Mutations in a minibinder against the RecR Toprim domain

A methionine on a target helix, offering its flexible, nonpolar side chain to the binder, was the most distinctive residue of this site on the Toprim domain of the recombination protein RecR from Coxiella burnetii. The binder was a 64-residue minibinder that met the site with two helices. All structures and effects on binding were computed with a model, and none was measured.

Target sequence: TLLCVVESPADVVAIEQTQIYSGRYFVLHGHLSPLDGIGPQEIGIPALLDRLRNETIKELIIATNATMEGKATAHYVANHIDHTKIKCSRIAHGVP

Starting design: SNASPSSSAGSPESRRREIIRLFTYIFRLTRKLRELEKRGAAESEINWVREIIRDMRRELLQYL

In silico complex, binder last:
Amino acid sequence: TLLCVVESPADVVAIEQTQIYSGRYFVLHGHLSPLDGIGPQEIGIPALLDRLRNETIKELIIATNATMEGKATAHYVANHIDHTKIKCSRIAHGVP
Amino acid sequence: SNASPSSSAGSPESRRREIIRLFTYIFRLTRKLRELEKRGAAESEINWVREIIRDMRRELLQYL
Repeated sequence: TLLCVVESPADVVAIEQTQIYSGRYFVLHGHLSPLDGIGPQEIGIPALLDRLRNETIKELIIATNATMEGKATAHYVANHIDHTKIKCSRIAHGVP
Repeated sequence: SNASPSSSAGSPESRRREIIRLFTYIFRLTRKLRELEKRGAAESEINWVREIIRDMRRELLQYL
């Protein structure tokens, strides 16, 4: 019932290495980039939203990177889910 | 123990850097939006770029 959204498969490896998270992942195909013309469809946000509607997900953890694009992606995803049904949390990860 | 500062994540310097990054990004996005509008880009593209700008402005206000 926990789903963690990340930008890439490498992010899954990084989170798994902490040994703290035992839930499932949704791997986007990168991040939103308005400057490069990379929108929600290109990175698989509609598929994410479909999964949230079709499965019993109670909590979504948005773990996109601590970049401007990662923040933009996190805000966009959070704005497009039903907050009456899903608790949404933001965890940013990136280099120190 | 009493003299050591906390981690840089909440420091005044880190806060200032994030504010500058957000201002810079919003500026670049706003220029991109003007270009899209001038070229008559698809409304769906214009709308999601507007949404991102609004979200980044909201993020910036949390730092001010």

That methionine, M68, lay against R21, L22 and Y25 of the binder's first helix, which also reached the target's P34 and L35. The second helix ran from P34 along a more polar target surface made of K71, H75, Y76, N79 and H80. Each design was made from the template, meaning the best design up to that point, initially the starting sequence.

The first design combined K32R and D55T. Binder K32 had only grazed the target's P34 and L35, while D55 had rested on H75 and hydrogen-bonded to N79. The pair came out about level in the prediction and was not kept. R32 gained a hydrogen bond to the backbone of P34, and T55 stayed on H75 but lost the bond to N79, so gain and loss may have cancelled.

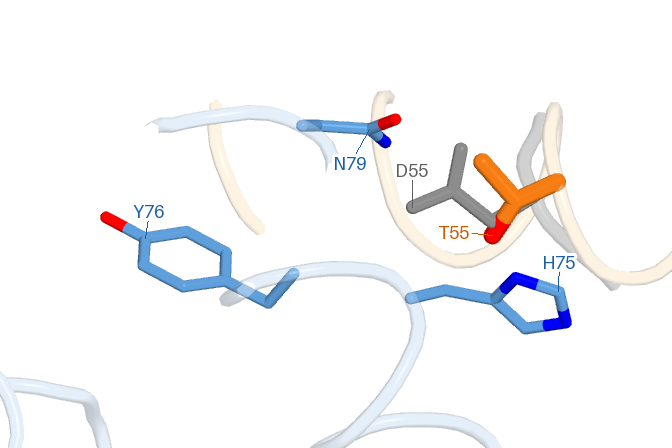
Binder mutation D55T, with the old side chain in gray, the new one in orange and target H75, Y76 and N79 in blue. Throughout, dashed lines are the polar contacts of just the one model drawn; the text goes by what most predictions agree on, which may be fewer bonds.

Next, R28D replaced an arginine lying against target L35, and E51Q a glutamate that touched target Y76 and hydrogen-bonded to H80. The calculation disfavored this design. It could not be placed reliably on the target, leaving its contacts unknown. A short carboxylate would plausibly cover leucine less well than arginine's long stem, and the histidine may prefer a charged partner.

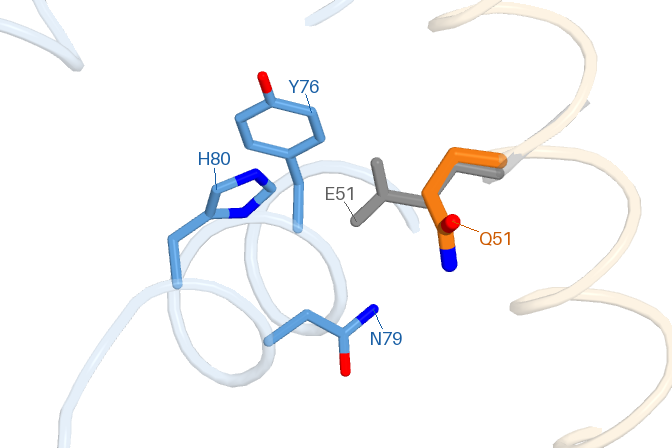
E51Q beside target Y76, N79 and H80.

E51Y and D55P changed the binder's hydrogen-bond partners for target H80 and N79. Together they were expected to hurt binding, and no dependable pose emerged. Proline within a helix lacks the backbone NH needed to continue it, and tyrosine removes a charge while adding bulk, so either could have been responsible.

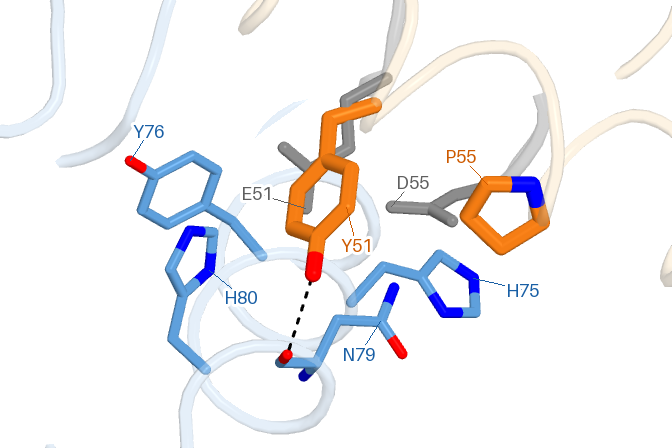
E51Y and D55P with target H75, Y76, N79 and H80.

R28H altered the contact with target L35, and E59D shortened a glutamate that formed a salt bridge with target K71 and a hydrogen bond with H75. This design was inferior by the score, and its position on the target was uncertain. Both new side chains were shorter, which suggested a loss of reach.

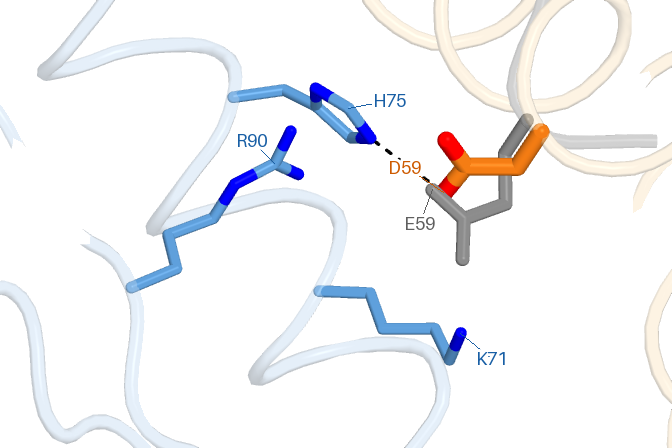
E59D with target K71, H75 and R90.

E18Q neutralized the binder's other salt-bridge partner for K71, while Y25E replaced a ring resting on M68. The design came out far behind in the prediction, without a trustworthy pose. Putting a charge against methionine seemed the likelier problem, although the two mutations were not separated.

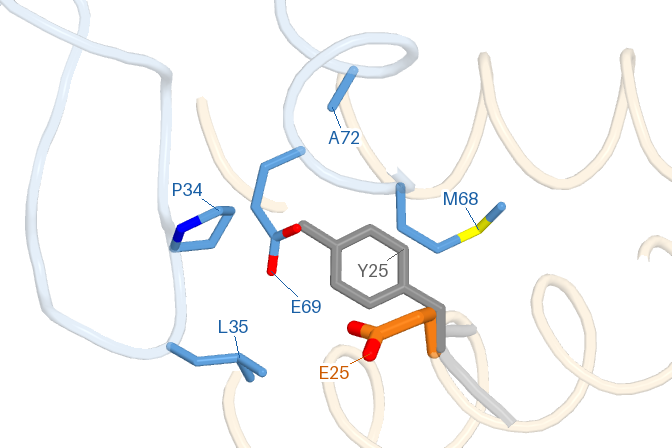
Y25E laid onto the template's pose, near target P34, L35, M68 and E69.

On the second helix, M56S changed a methionine lying across target K71, A72 and H75, and E59P the glutamate that engaged K71 and H75. These were computed to be strongly unfavorable, and the complex was poorly defined. Serine probably left a nonpolar gap, while proline could both disturb the helix and cost the salt bridge.

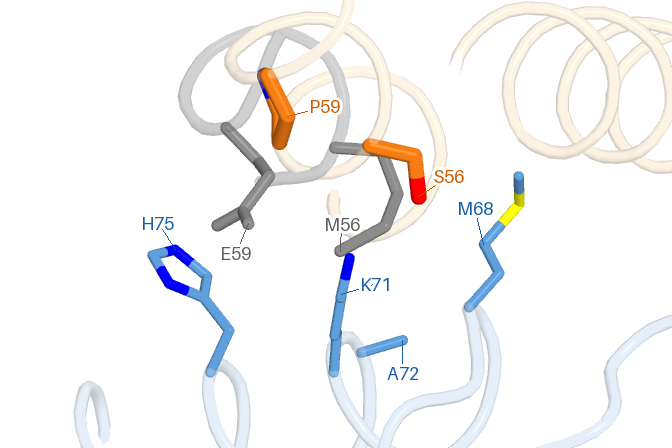
M56S and E59P opposite target M68, K71, A72 and H75.

Y25N and D55N put asparagine in place of the ring on target M68 and the aspartate at target H75 and N79. The calculation heavily disfavored the design and gave no reliable arrangement for it. A small polar amide would presumably be a poor substitute for an aromatic face against methionine.

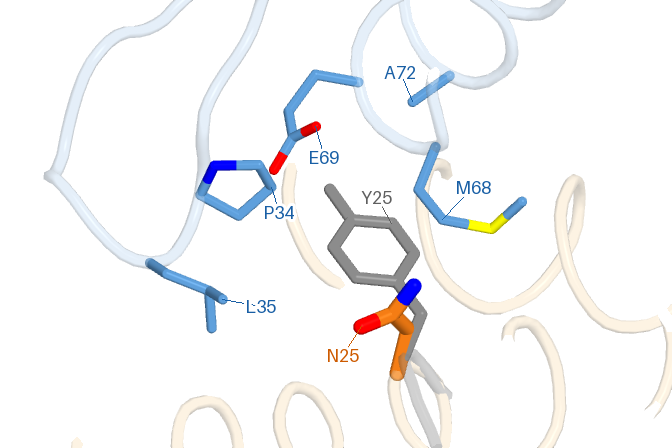
Y25N superimposed on the template's pose, with target P34, L35, M68 and A72.

R21E and Y25F both changed binder residues touching M68. The result was inferior by the score, with no settled pose to inspect. Since phenylalanine preserved the ring, the cost may have come from losing the hydroxyl or from reversing the charge at position 21, in the neighborhood of the target's acidic E69.

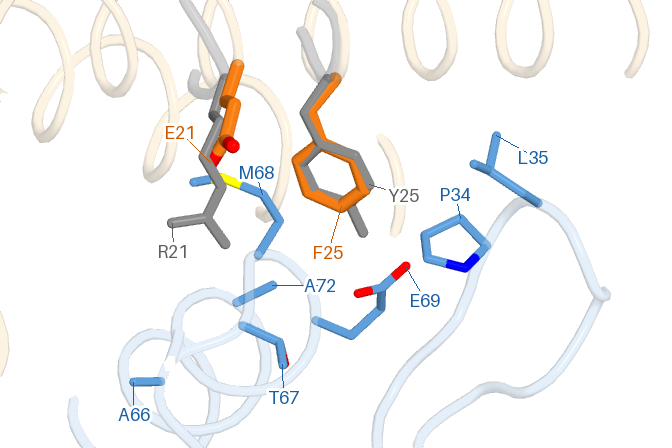
Y25F and R21E around target M68, with L35, T67 and E69.

E18M and R21Q removed the charges from the binder's glutamate at K71 and its arginine at M68. The effect was computed to be roughly neutral, and the template stayed. M18 lay against K71 and Q21 still touched M68, suggesting that long, uncharged side chains could serve at these positions.

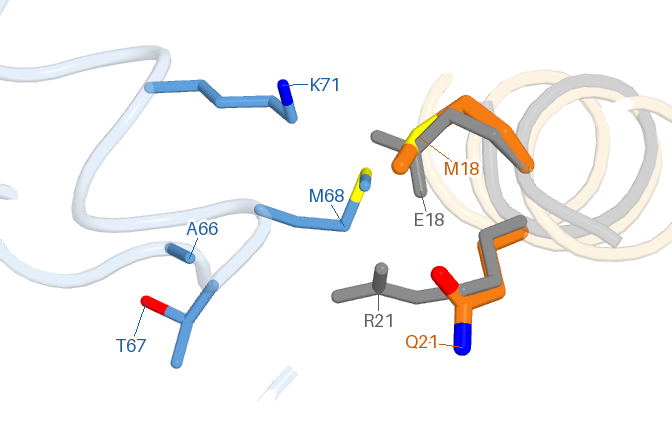
R21Q and E18M with target A66, T67, M68 and K71.

R21N shortened that same contact with M68, and L29M replaced a leucine seated on target P34 and L35. This design came out behind in the prediction and could not be positioned with confidence. Asparagine may have been too short, or methionine may have fitted less snugly than branched leucine.

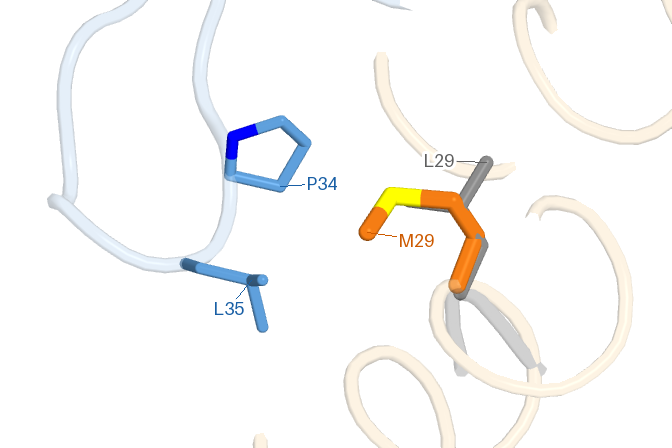
L29M next to target P34 and L35.

I52Y enlarged an isoleucine set among target P34, A72 and Y76, while D55E lengthened the aspartate at H75 and N79. The combination was computed to be unfavorable. No firm pose was available, but a tyrosine in that enclosed position could well have crowded the interface.

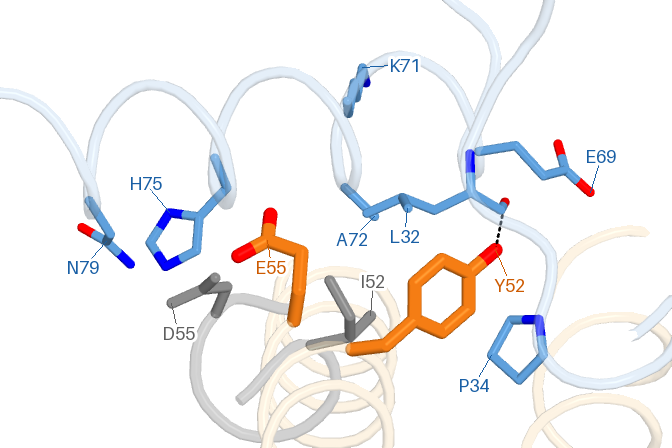
I52Y and D55E among target P34, A72, H75 and N79.

I52V and D55N changed the same positions, trimming the isoleucine at P34, A72 and Y76 and neutralizing the aspartate at H75 and N79. This design came out far ahead in the prediction and became the template. V52 touched only P34, and N55 kept both the contact with H75 and the hydrogen bond to N79. The contacts alone did not explain the gain. A smaller side chain may have let the helix settle, or a neutral amide may have been easier to bury, but neither mutation was tested alone. The result also pointed to Y25N as the likelier liability in its earlier pairing with D55N.

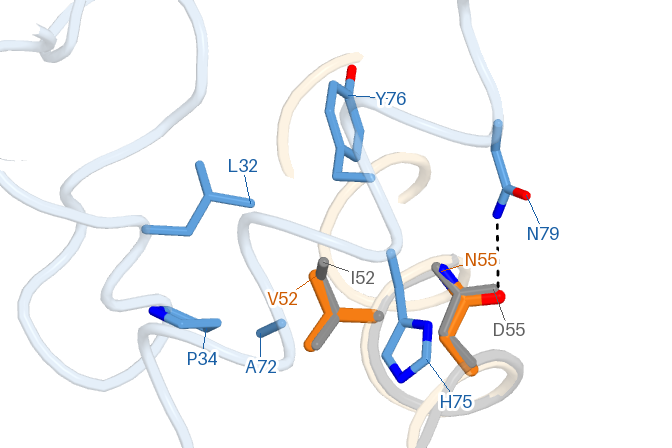
I52V and D55N with target P34, A72, H75, Y76 and N79.

E18M, at the salt bridge to target K71, was then paired with K38R, at a binder position with no persistent target contact. The design was about equal by the score and was not carried forward. M18 again leaned on K71, and R38 found no stable partner, reinforcing the impression that this salt bridge was replaceable.

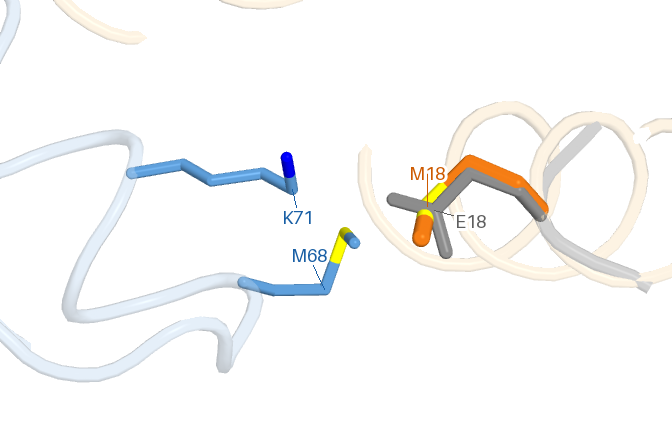
E18M beside target M68 and K71.

K32N shortened a lysine that now rested on target L35, and E51Y replaced the glutamate at Y76 and H80. They were expected to hurt binding badly, and the pose was unresolved. Both designs containing Y51 had thus fallen behind, consistent with a need for the glutamate's hydrogen bond, though reduced cover of L35 may have contributed.

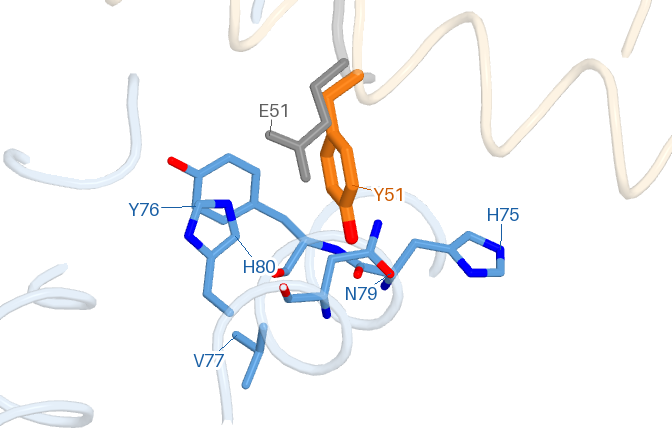
E51Y laid onto the template's pose, near target H75, Y76, N79 and H80.

R21Y exchanged the arginine on M68 for a ring, and E51V made the partner of Y76 and H80 nonpolar. The design was far inferior by the score. Y21 only brushed M68, V51 retained Y76 without the bond to H80, and binder V52 lost its contact with P34. The interface appeared to have loosened along both helices.

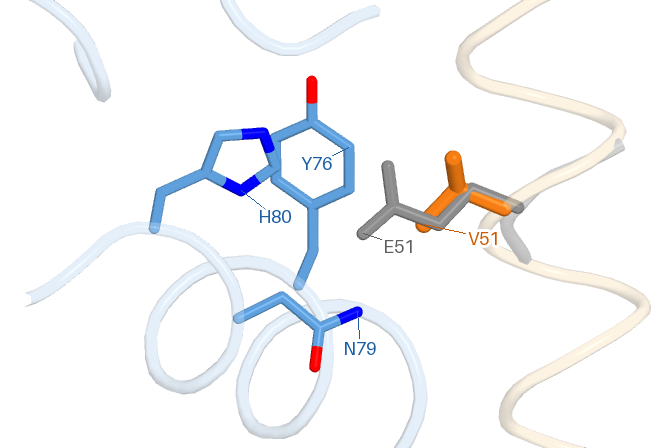
E51V facing target Y76, N79 and H80.

F23R and K38R changed two first-helix residues, neither in steady contact with the target. The calculation strongly favored this design, and it became the template. Neither arginine made a lasting contact, so the gain had no direct explanation at the interface. Replacing a possibly exposed phenylalanine may have favored the binder's helical fold or its placement. K38R had already appeared in a neutral design, making F23R the likelier contributor, but it was never isolated.

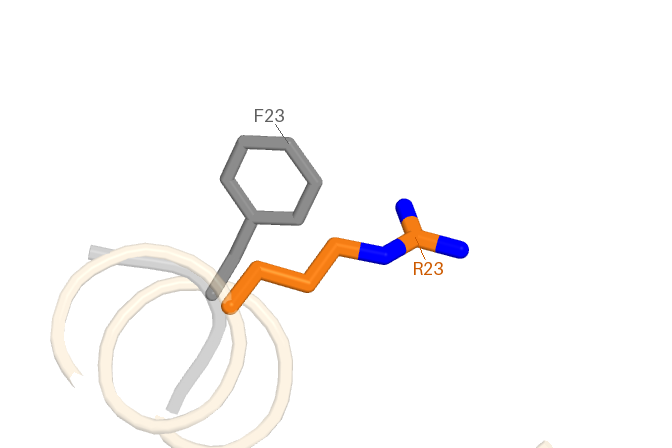
F23R on the binder, with no target residue close enough to be drawn.

K32Y replaced a lysine now lying against both P34 and L35, and R58L an arginine that just reached target N79. The pair was computed to be unfavorable. Y32 kept the lysine's contacts, but L58 had no steady partner and binder V49 came off P34. The bulky ring may have displaced its neighbor, or leucine may have been ill suited to the polar rim.

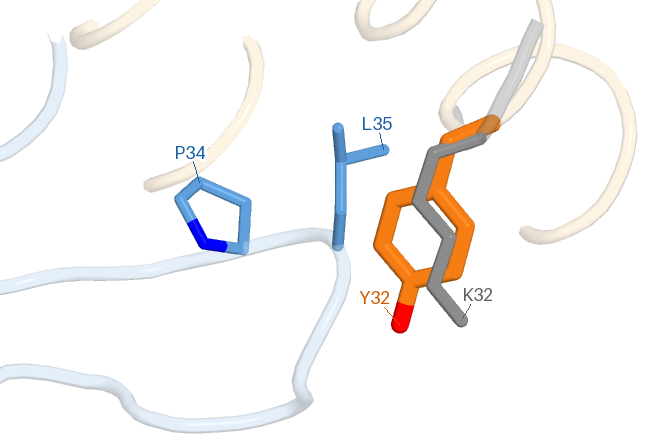
K32Y against target P34 and L35.

E51R reversed the charge facing target Y76 and H80, and E59D shortened the glutamate lying along K71 and H75. The design came out far behind in the prediction. R51 merely skimmed N79, while D59 kept the salt bridge and hydrogen bond but lost the close packing. Binder K32 gained a hydrogen bond to the backbone of L35, yet both it and V49 left P34, and binder W48 left target P40. These shifts suggested that the binder had tilted, perhaps on losing its hold at H80.

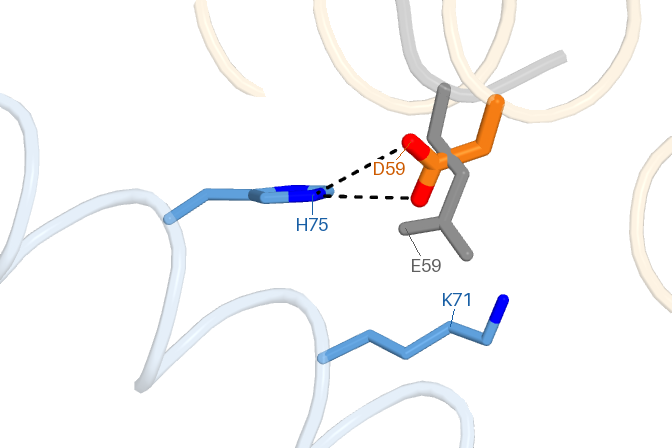
E59D alongside target K71 and H75.

The best design overall carried F23R, K38R, I52V and D55N. It came out far ahead of the start in the prediction, with a confidently modelled interface.

Final design: SNASPSSSAGSPESRRREIIRLRTYIFRLTRKLRELERRGAAESEINWVREVIRNMRRELLQYL

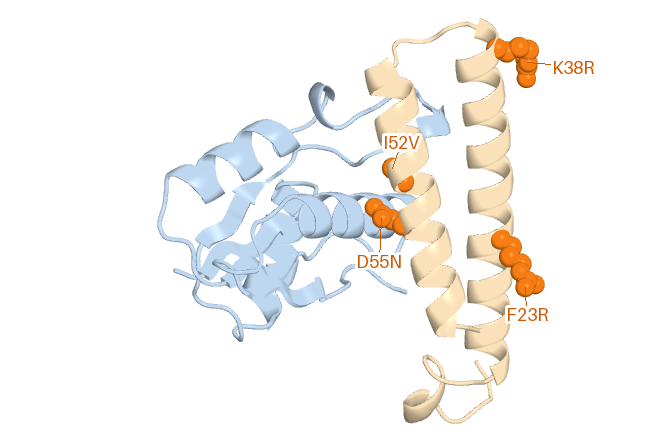
The whole final complex, with the target in pale blue, the binder in pale orange and the side chains that differ from the start as orange spheres.

The predictions favored a binder that covered the target's nonpolar patches. Binder R21, L22 and Y25 surrounded M68, while Y25, R28, L29 and K32 lay over L35, and L29, K32, W48, V49 and V52 gathered around P34. L22, W48 and V49 were never varied, so their importance rested on the modelled contacts alone. Along the polar surface, the preferred binder side chains were glutamate at 51 for H80, methionine at 56 over K71 and A72, and glutamate at 59 for K71 and H75. A small valine at 52 was favored together with asparagine at 55 for N79. Away from the interface, arginines at 23 and 38 were favored as a pair, and within it methionine at 18 and glutamine at 21 were tolerated.

Because the mutations came in pairs, the warnings for individual positions were tentative. The calculation disfavored every design that replaced binder Y25, R28, E51 or E59, as well as those with proline in the second helix, serine at 56, methionine at 29, glutamate at 21, tyrosine at 52, or asparagine or tyrosine at 21 or 32.